Biochemist: The target is a TubC N-terminal docking domain-containing protein from a Gemmatimonadales bacterium.

Target sequence: MTASRAFALSDADIRLLTRCAQGHTFRPADAEEDGFERLVDRLRGLRDRGLLRLDEGRFMKAKDGRHLMAGPCDLTDAGRHALDRDRRLGPRA

Starting minibinder: MRSEEEERRFENFKEYMREEARRISGDEVERFAEEFRRMFPLIFDEDFAEEFEEELERVEREVRER

Here is the predicted structure of the unmutated complex.
């Protein structure tokens, strides 16, 4: 049984995946109202869903443990396919 | 304290600084340097400060001479 909408990505997920595809590294200025730690948790969530690979050893943390930079983040094949699917659904081909 | 792990993290930080410097012009270099000077002490101990300033100065010079 195929789920038609079970794997839809949120607008926030799409924004993160798009920036990852561009080689962007994330900084606190990239955070919205929820703060940067929430953004880092979303990246981890996308990794857990198989859409990203993260090298957390390269993230920059302040001495108090808060993140100051998160990256690099590489798309998996599944992550790239999810972005391509979103693009095709937006414009009609 | 300069463990192997902190040395690797500092090398990664310098590489990040060099990559970002490739994206700026000479009139942006002062803002660039202020950003990195603000960030540096939040991450690294004073043991790295001299090397950080030397690398930052080297990067600034290269941007200005482009």
């Amino acid at each position: 049984m195929t789920a038609s909408r079970a794997f839809a990505l949120s607008d926030a997920d799409i924004r993160l995946l798009t920036r990852c595809a561009q080689g962007h590294t994330f900084r606190p200025a990239d955070a919205e109202e929820d703060g940067f730690e929430r953004l880092v948790d979303r990246l981890r969530g996308l990794r857990d869903r198989g859409l990203l690979r993260l090298d957390e050893g390269r993230f920059m943390k302040a001495k108090d443990g808060r993140h100051l930079m998160a990256g690099p983040c590489d798309l998996t094949d599944a992550g790239r396919h999810a972005l391509d699917r979103d693009r095709r659904l937006g414009p009609r081909a | 304290m300069r463990s192997e792990e902190e040395e690797r993290r500092f090398e990664n930080f310098k590489e990040y600084m060099r990559e970002e410097a490739r994206r700026i012009s000479g009139d942006e270099v002062e803002r660039f340097a202020e950003e990195f000077r603000r960030m540096f002490p939040l991450i690294f101990d004073e043991d790295f400060a001299e090397e950080f300033e030397e690398e930052l100065e080297r990067v600034e010079r290269e941007v200005r001479e482009r």

Structural biologist: Every structure and every effect on binding here comes from computation, not experiment.

Biochemist: Is the p.Phe13Leu + p.Glu20Asn + p.Pro41Ala variant predicted to be the better binder?

Structural biologist: No, it is predicted to be worse. In the starting binder, Phe13 rests against target Met60, Glu20 forms a salt bridge with target Arg27, and the Pro41 backbone hydrogen-bonds to target Lys63. Shrinking the hydrophobic side chain and removing the charge could both hurt, but the variant cannot be placed reliably on the target. The starting design remains the parent sequence.

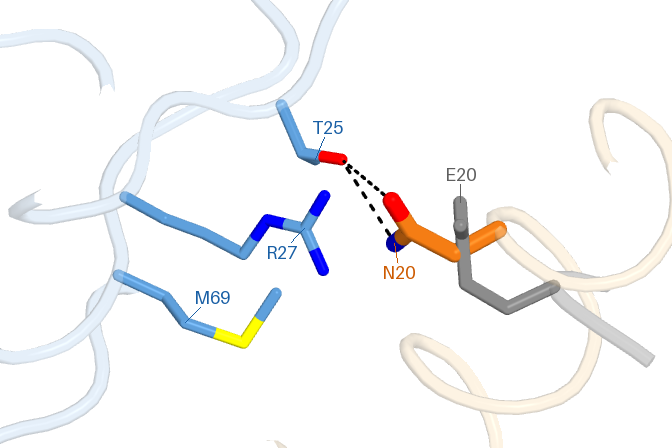
The p.Glu20Asn replacement, with the old side chain gray, the new one orange, and target Thr25, Arg27 and Met69 blue. Throughout, dashed lines are the polar contacts of just the one model drawn; some don't hold up in repeat predictions, and the text doesn't count them.

Biochemist: Consider p.Arg9Gln + p.Tyr16Pro + p.Pro41Asp. Does it raise, lower or preserve binding?

Structural biologist: It preserves predicted binding, and the parent sequence stays. Position 16, in the binder's first helix, trades a hydrogen bond to target Arg27 for packing against target Thr25 and Met69. Binder Phe36 and Met39 also reach that methionine, perhaps offsetting proline's usual cost in a helix.

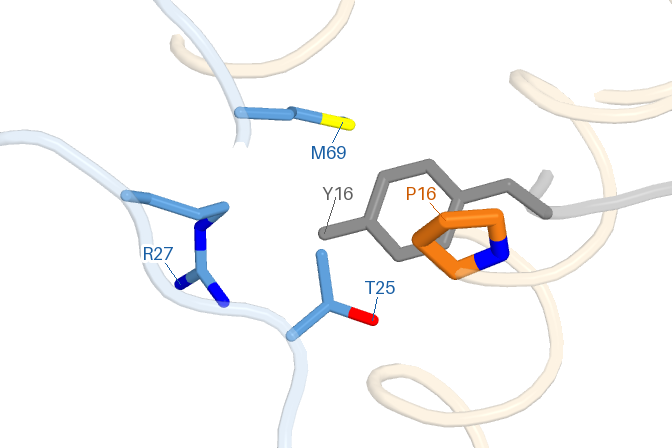
The p.Tyr16Pro replacement beside target Thr25, Arg27 and Met69.

Biochemist: Would p.Tyr16Ala + p.Glu19Arg bind less well than the parent sequence?

Structural biologist: No, it is predicted to bind better, and both replacements carry forward. Ala16 gives up the bond to target Arg27 and, along with binder Phe36, meets target Met69. Binder Glu20 gains a bond to the target's Thr25 backbone, and binder Glu35 settles against target Arg27. Unlike the glutamate, Arg19 touches target Pro72, despite the like charge of target Arg58 nearby. Removing the bulky ring may let the helices fit closer, though neither replacement is tested alone.

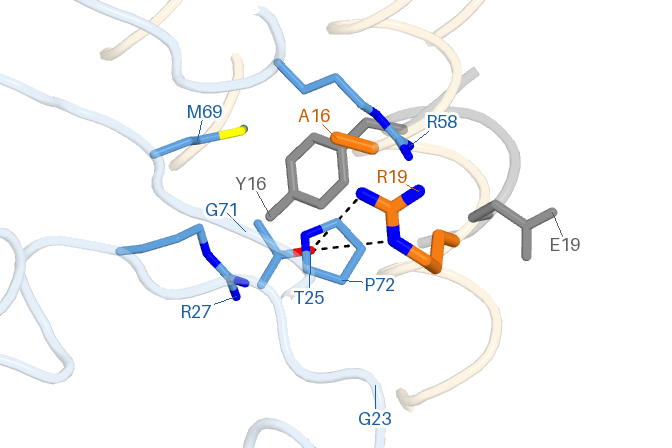
The p.Tyr16Ala + p.Glu19Arg replacements with target Thr25, Arg27, Arg58, Met69 and Pro72.

Biochemist: Will the target be bound less tightly after p.Arg9Tyr + p.Pro41Asp + p.Ile43Gln?

Structural biologist: Yes, far less tightly by prediction, with no dependable binding arrangement. In the parent sequence, Arg9 bonds to the target's Lys61 backbone, and Ile43, in the second helix, lies against target Met60 and Leu68. Polar glutamine probably suits that oily patch poorly, but the other replacements may contribute.

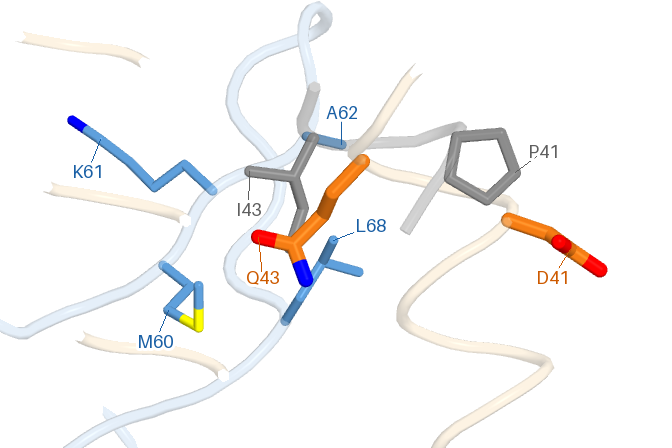
The p.Pro41Asp + p.Ile43Gln replacements near target Met60, Lys61, Ala62 and Leu68.

Biochemist: Is p.Arg9Ile + p.Arg19Gln + p.Arg23Lys predicted to make a better binder?

Structural biologist: No, it is predicted to be comparable, so it is set aside. Ile9 only grazes target Met60, and Gln19 leaves target Pro72. Position 23 exchanges contacts with target Gln22 and His24 for a bond to the target's Gly23 backbone. Less repulsion from target Arg58 might balance the losses.

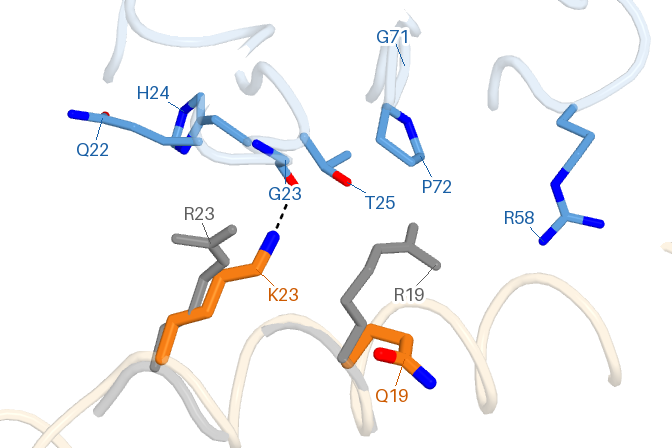
The p.Arg19Gln + p.Arg23Lys replacements with target Gln22, Gly23, His24, Arg58 and Pro72.

Biochemist: Take p.Arg9Lys alone. Does binding rise, fall or hold?

Structural biologist: Predicted binding rises, and this becomes the parent sequence. Lysine keeps the positive charge but loses the hydrogen bond to the target's Lys61 backbone and merely brushes target Met60. The contacts do not explain the gain.

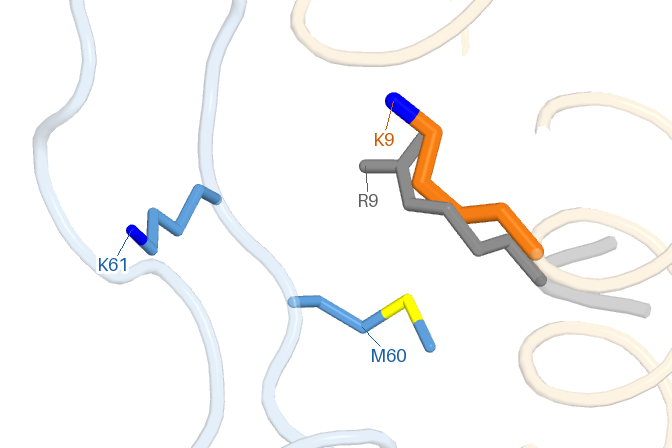
The p.Arg9Lys replacement beside target Met60 and Lys61.

Biochemist: Would the p.Glu6Arg + p.Arg19Glu + p.Arg23Glu variant bind less well?

Structural biologist: Yes, less well in the prediction. Glu19 makes a salt bridge with target Arg58, but binder Glu15 loses its own bridge to that residue. Also gone are the contacts of binder Arg19 with target Thr25 and Pro72, binder Arg23 with target Gln22, and binder Ala16 with target Met69. Position 6 stays off the interface. The new charge pair apparently cannot repay what is lost around it.

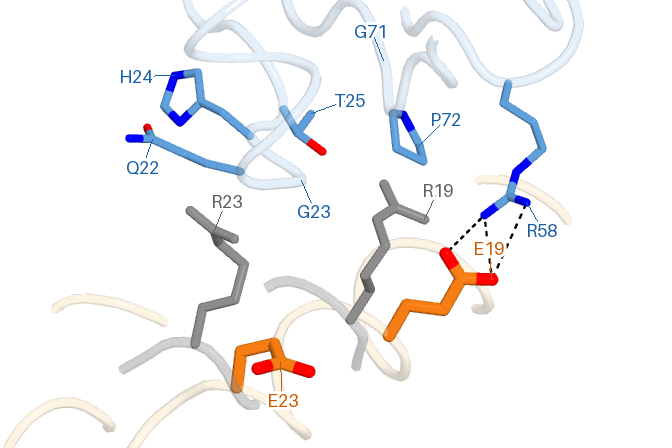
The p.Arg19Glu + p.Arg23Glu replacements with target Gln22, Thr25, Arg58 and Pro72.

Biochemist: Will the target be held less tightly after p.Asn12Leu + p.Arg23Tyr + p.Met39Arg?

Structural biologist: Yes, predicted binding is far weaker, and the variant's placement is uncertain. In the parent sequence, Asn12 and Arg23 bond to the target backbone at Gly57 and Gln22, while Met39 nestles against target Leu68 and Met69. A charge on that hydrophobic surface is a plausible culprit, though this step does not isolate it.

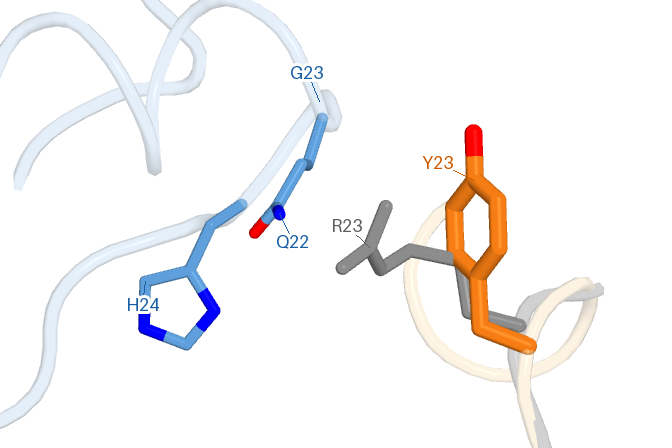
The p.Arg23Tyr replacement, overlaid on the parent pose, near target Gln22, Gly23 and His24.

Biochemist: Is the p.Pro41Glu + p.Ile43Lys variant predicted to bind better?

Structural biologist: No, it is predicted to be worse. Lys43 still touches target Leu68 and adds a bond to the target's Lys61 backbone, while Glu41 makes no lasting contact. On the first helix, however, binder Glu15 loses target Arg58 and binder Arg19 loses target Pro72, suggesting that the binder shifts unfavorably.

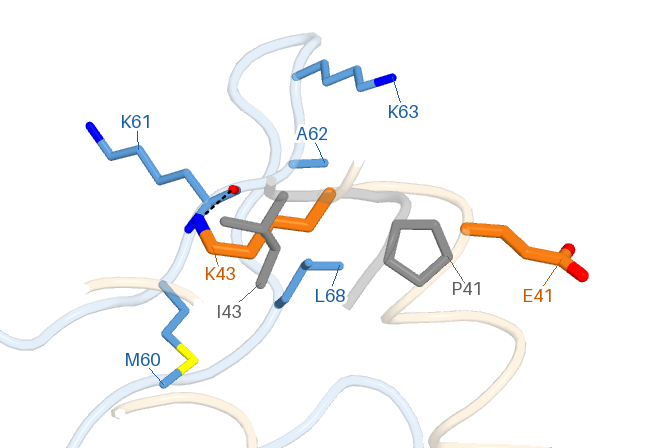
The p.Pro41Glu + p.Ile43Lys replacements with target Met60, Lys61, Lys63 and Leu68.

Biochemist: Consider p.Asn12Gln. Does it raise, lower or preserve binding?

Structural biologist: It preserves modelled binding and is not kept. Gln12 trades the bond to the target's Gly57 backbone for packing against target Met60. Binder Phe13 gains target Met69, but binder Glu15 loses its salt bridge to target Arg58. The changes seem to cancel.

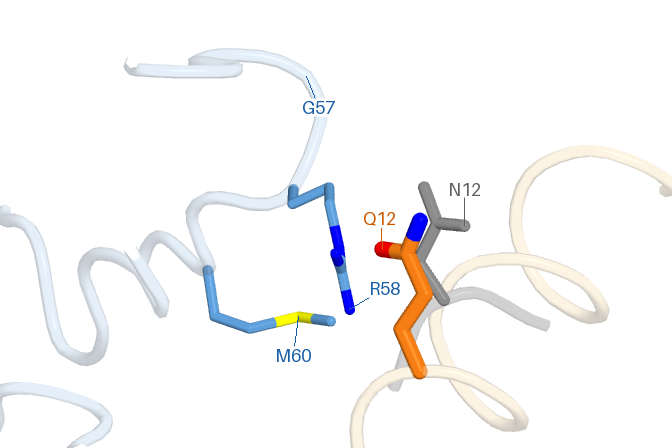
The p.Asn12Gln replacement beside target Gly57, Arg58 and Met60.

Biochemist: Would p.Glu15Pro + p.Arg19Val + p.Leu42His bind less well than the parent sequence?

Structural biologist: Yes, far less well by prediction, and no trustworthy complex emerges. The replaced residues all engage the target: Glu15 at its Arg58, Arg19 at its Thr25 and Pro72, and Leu42 at its Leu68 and Lys63 backbone. Proline may also distort the first helix, and histidine is a more polar partner for the target's leucine.

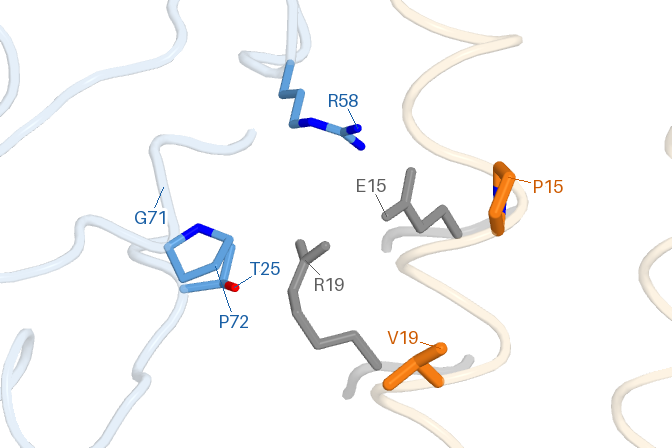
The p.Glu15Pro + p.Arg19Val replacements, overlaid on the parent pose, with target Thr25, Arg58 and Pro72.

Biochemist: Will binding be less tight after p.Asn12Leu + p.Arg23Lys + p.Asp27Glu?

Structural biologist: No, it is predicted to be tighter, giving a new parent sequence. Leu12 drops the bond to target Gly57 and leans on target Arg58, whose long stem offers nonpolar surface. At position 23 the hydrogen bond moves along the target backbone from Gln22 to Gly23, while binder Glu27 stays clear. Binder Phe13 and Phe36 gain packing against target Met69 and Arg27, respectively, which may explain the improvement. Leu12 is evidently tolerated, so its earlier companions, Tyr23 and Arg39, look more suspect.

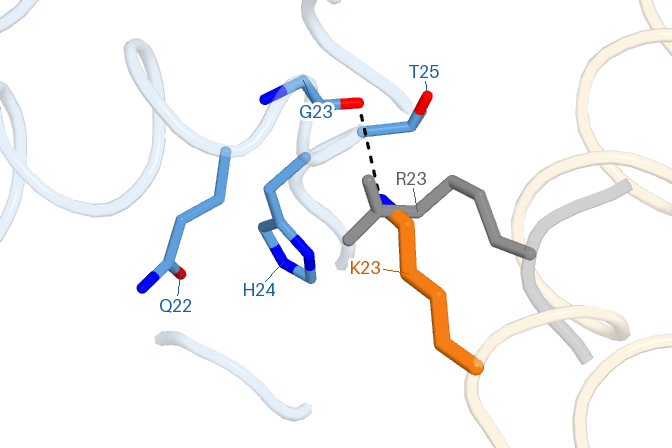
The p.Arg23Lys replacement with target Gln22, Gly23, His24 and Thr25.

Biochemist: Is p.Ser3Thr + p.Met39Leu + p.Glu65Ala predicted to be the better binder?

Structural biologist: No, it is predicted to be comparable, and the parent sequence stands. Leu39 keeps target Leu68 and swaps target Met69 for Pro28, apparently an even hydrophobic trade. Binder Ala16 also loses target Met69, and binder positions 3 and 65 lie outside the interface.

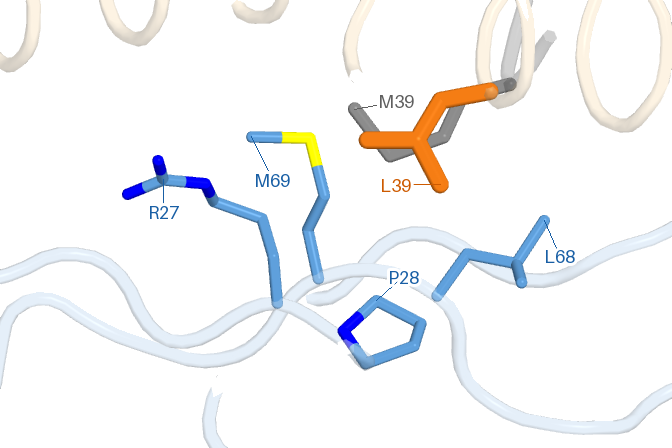
The p.Met39Leu replacement among target Arg27, Pro28, Leu68 and Met69.

Biochemist: Take p.Lys9Arg + p.Phe36His + p.Ile43Glu. Does binding rise, fall or hold?

Structural biologist: Predicted binding falls steeply, leaving no reliable structure of the complex. In the parent sequence, Lys9 contacts target Met60, Phe36 covers target Arg27 and Met69, and Ile43 covers target Met60 and Leu68. This step undoes a favorable replacement and makes hydrophobic positions polar or charged, which probably makes them costly to bury.

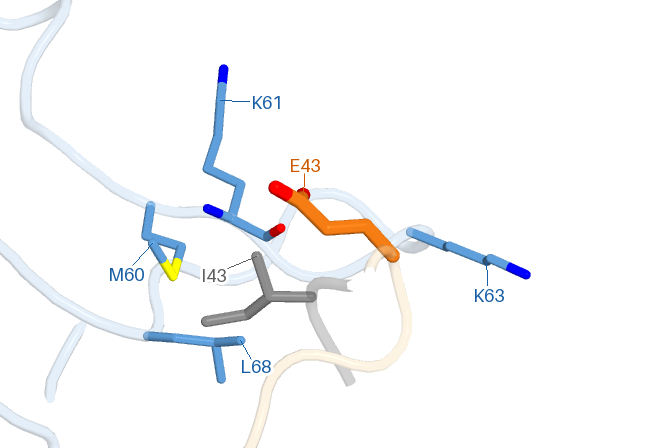
The p.Ile43Glu replacement near target Met60, Lys61, Lys63 and Leu68.

Biochemist: Would a binder carrying p.Pro41Arg + p.Arg58Glu + p.Glu65Ala bind less well?

Structural biologist: Yes, it is expected to bind less well. Position 41 skims target Lys63 either way, and the binder's own positions 58 and 65, in its third helix, make no stable target contact. Binder Phe36 loses target Arg27, but the contacts at the replaced positions do not say why.

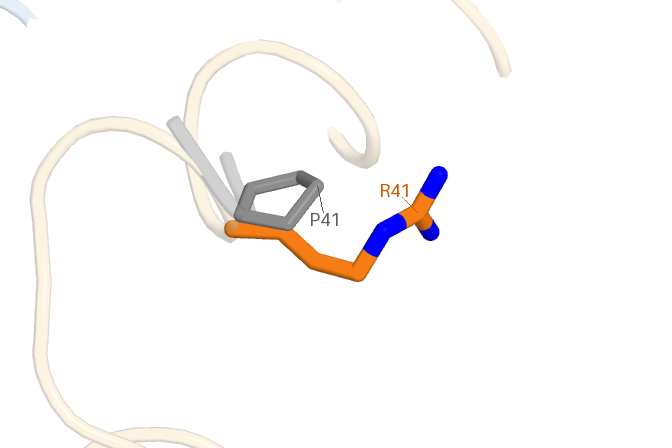
The p.Pro41Arg replacement, with no target residue near enough to draw.

Biochemist: Will the target be bound less tightly after p.Leu12Ile + p.Glu20Ser + p.Asp45Glu?

Structural biologist: Yes, less tightly in the model. Binder Glu20 hydrogen-bonds to target His24 and the Thr25 backbone, and pairs with the charge of target Arg27. Short, neutral serine manages only a hydrogen bond to that arginine, and binder Arg19 and Lys23 lose their hydrogen bonds too. Ile12 keeps target Arg58 and adds Met60, and Glu45 retains the bridge to target Lys63, so Ser20 is the likeliest cause.

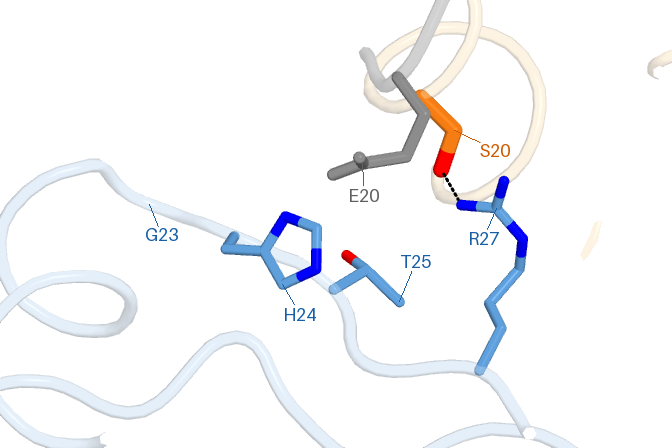
The p.Glu20Ser replacement with target Gly23, His24, Thr25 and Arg27.

Biochemist: Is the p.Met39Leu + p.Asp45Gly + p.Asp47Leu variant predicted to be the better binder?

Structural biologist: Yes, it is predicted to be better, and it is kept. Leu39 fits against target Arg27, Pro28 and Leu68, and binder Ala16 moves onto target Thr25. Both lose target Met69, as does binder Phe36, and binder Arg19 leaves target Pro72. In the binder's loop, Gly45 forfeits the bridge to target Lys63, and position 47 remains out of contact. Since Leu39 brings no gain in an earlier combination, the loop replacements may matter, but the contacts do not show how.

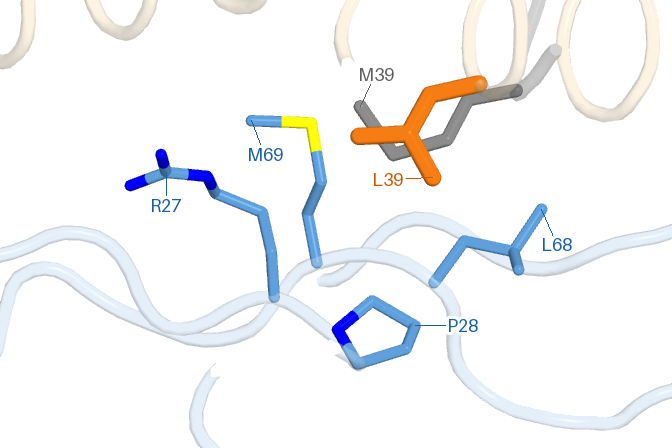
The p.Met39Leu replacement beside target Arg27, Pro28, Leu68 and Met69.

Biochemist: Which design is best overall?

Structural biologist: That one, which is predicted to bind far better than the start and has a confidently modelled interface.

Final sequence: MRSEEEERKFELFKEAMRREARKISGEEVERFAEEFRRLFPLIFGELFAEEFEEELERVEREVRER

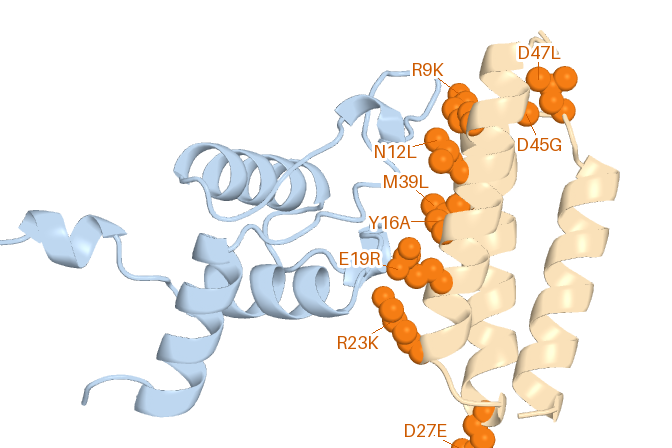
The whole final complex, with the target pale blue, the binder pale orange, and side chains that differ from the start as orange spheres.

Biochemist: What does this target want from a binder?

Structural biologist: The predictions favor hydrophobic cover for target Met60, Leu68 and Met69, supplied by binder Phe13, Leu39, Leu42 and Ile43. They also favor surrounding target Arg27, with binder Glu20 and Glu35 providing negative charge and binder Phe36 and Leu39 providing packing. Glu20 has the reach to bond to target His24 and Thr25 as well. Along the binder's first helix, the favored combination is lysine at 9, leucine at 12, a small residue at 16, and a basic residue at 23 that bonds to the target backbone.

They disfavor polar or charged residues at binder positions 36, 39, 42 and 43, a short neutral residue at 20, and acids at 19 and 23, although these warnings all come from combined replacements. An added salt bridge or hydrogen bond is no assurance of better predicted binding when other contacts are lost with it.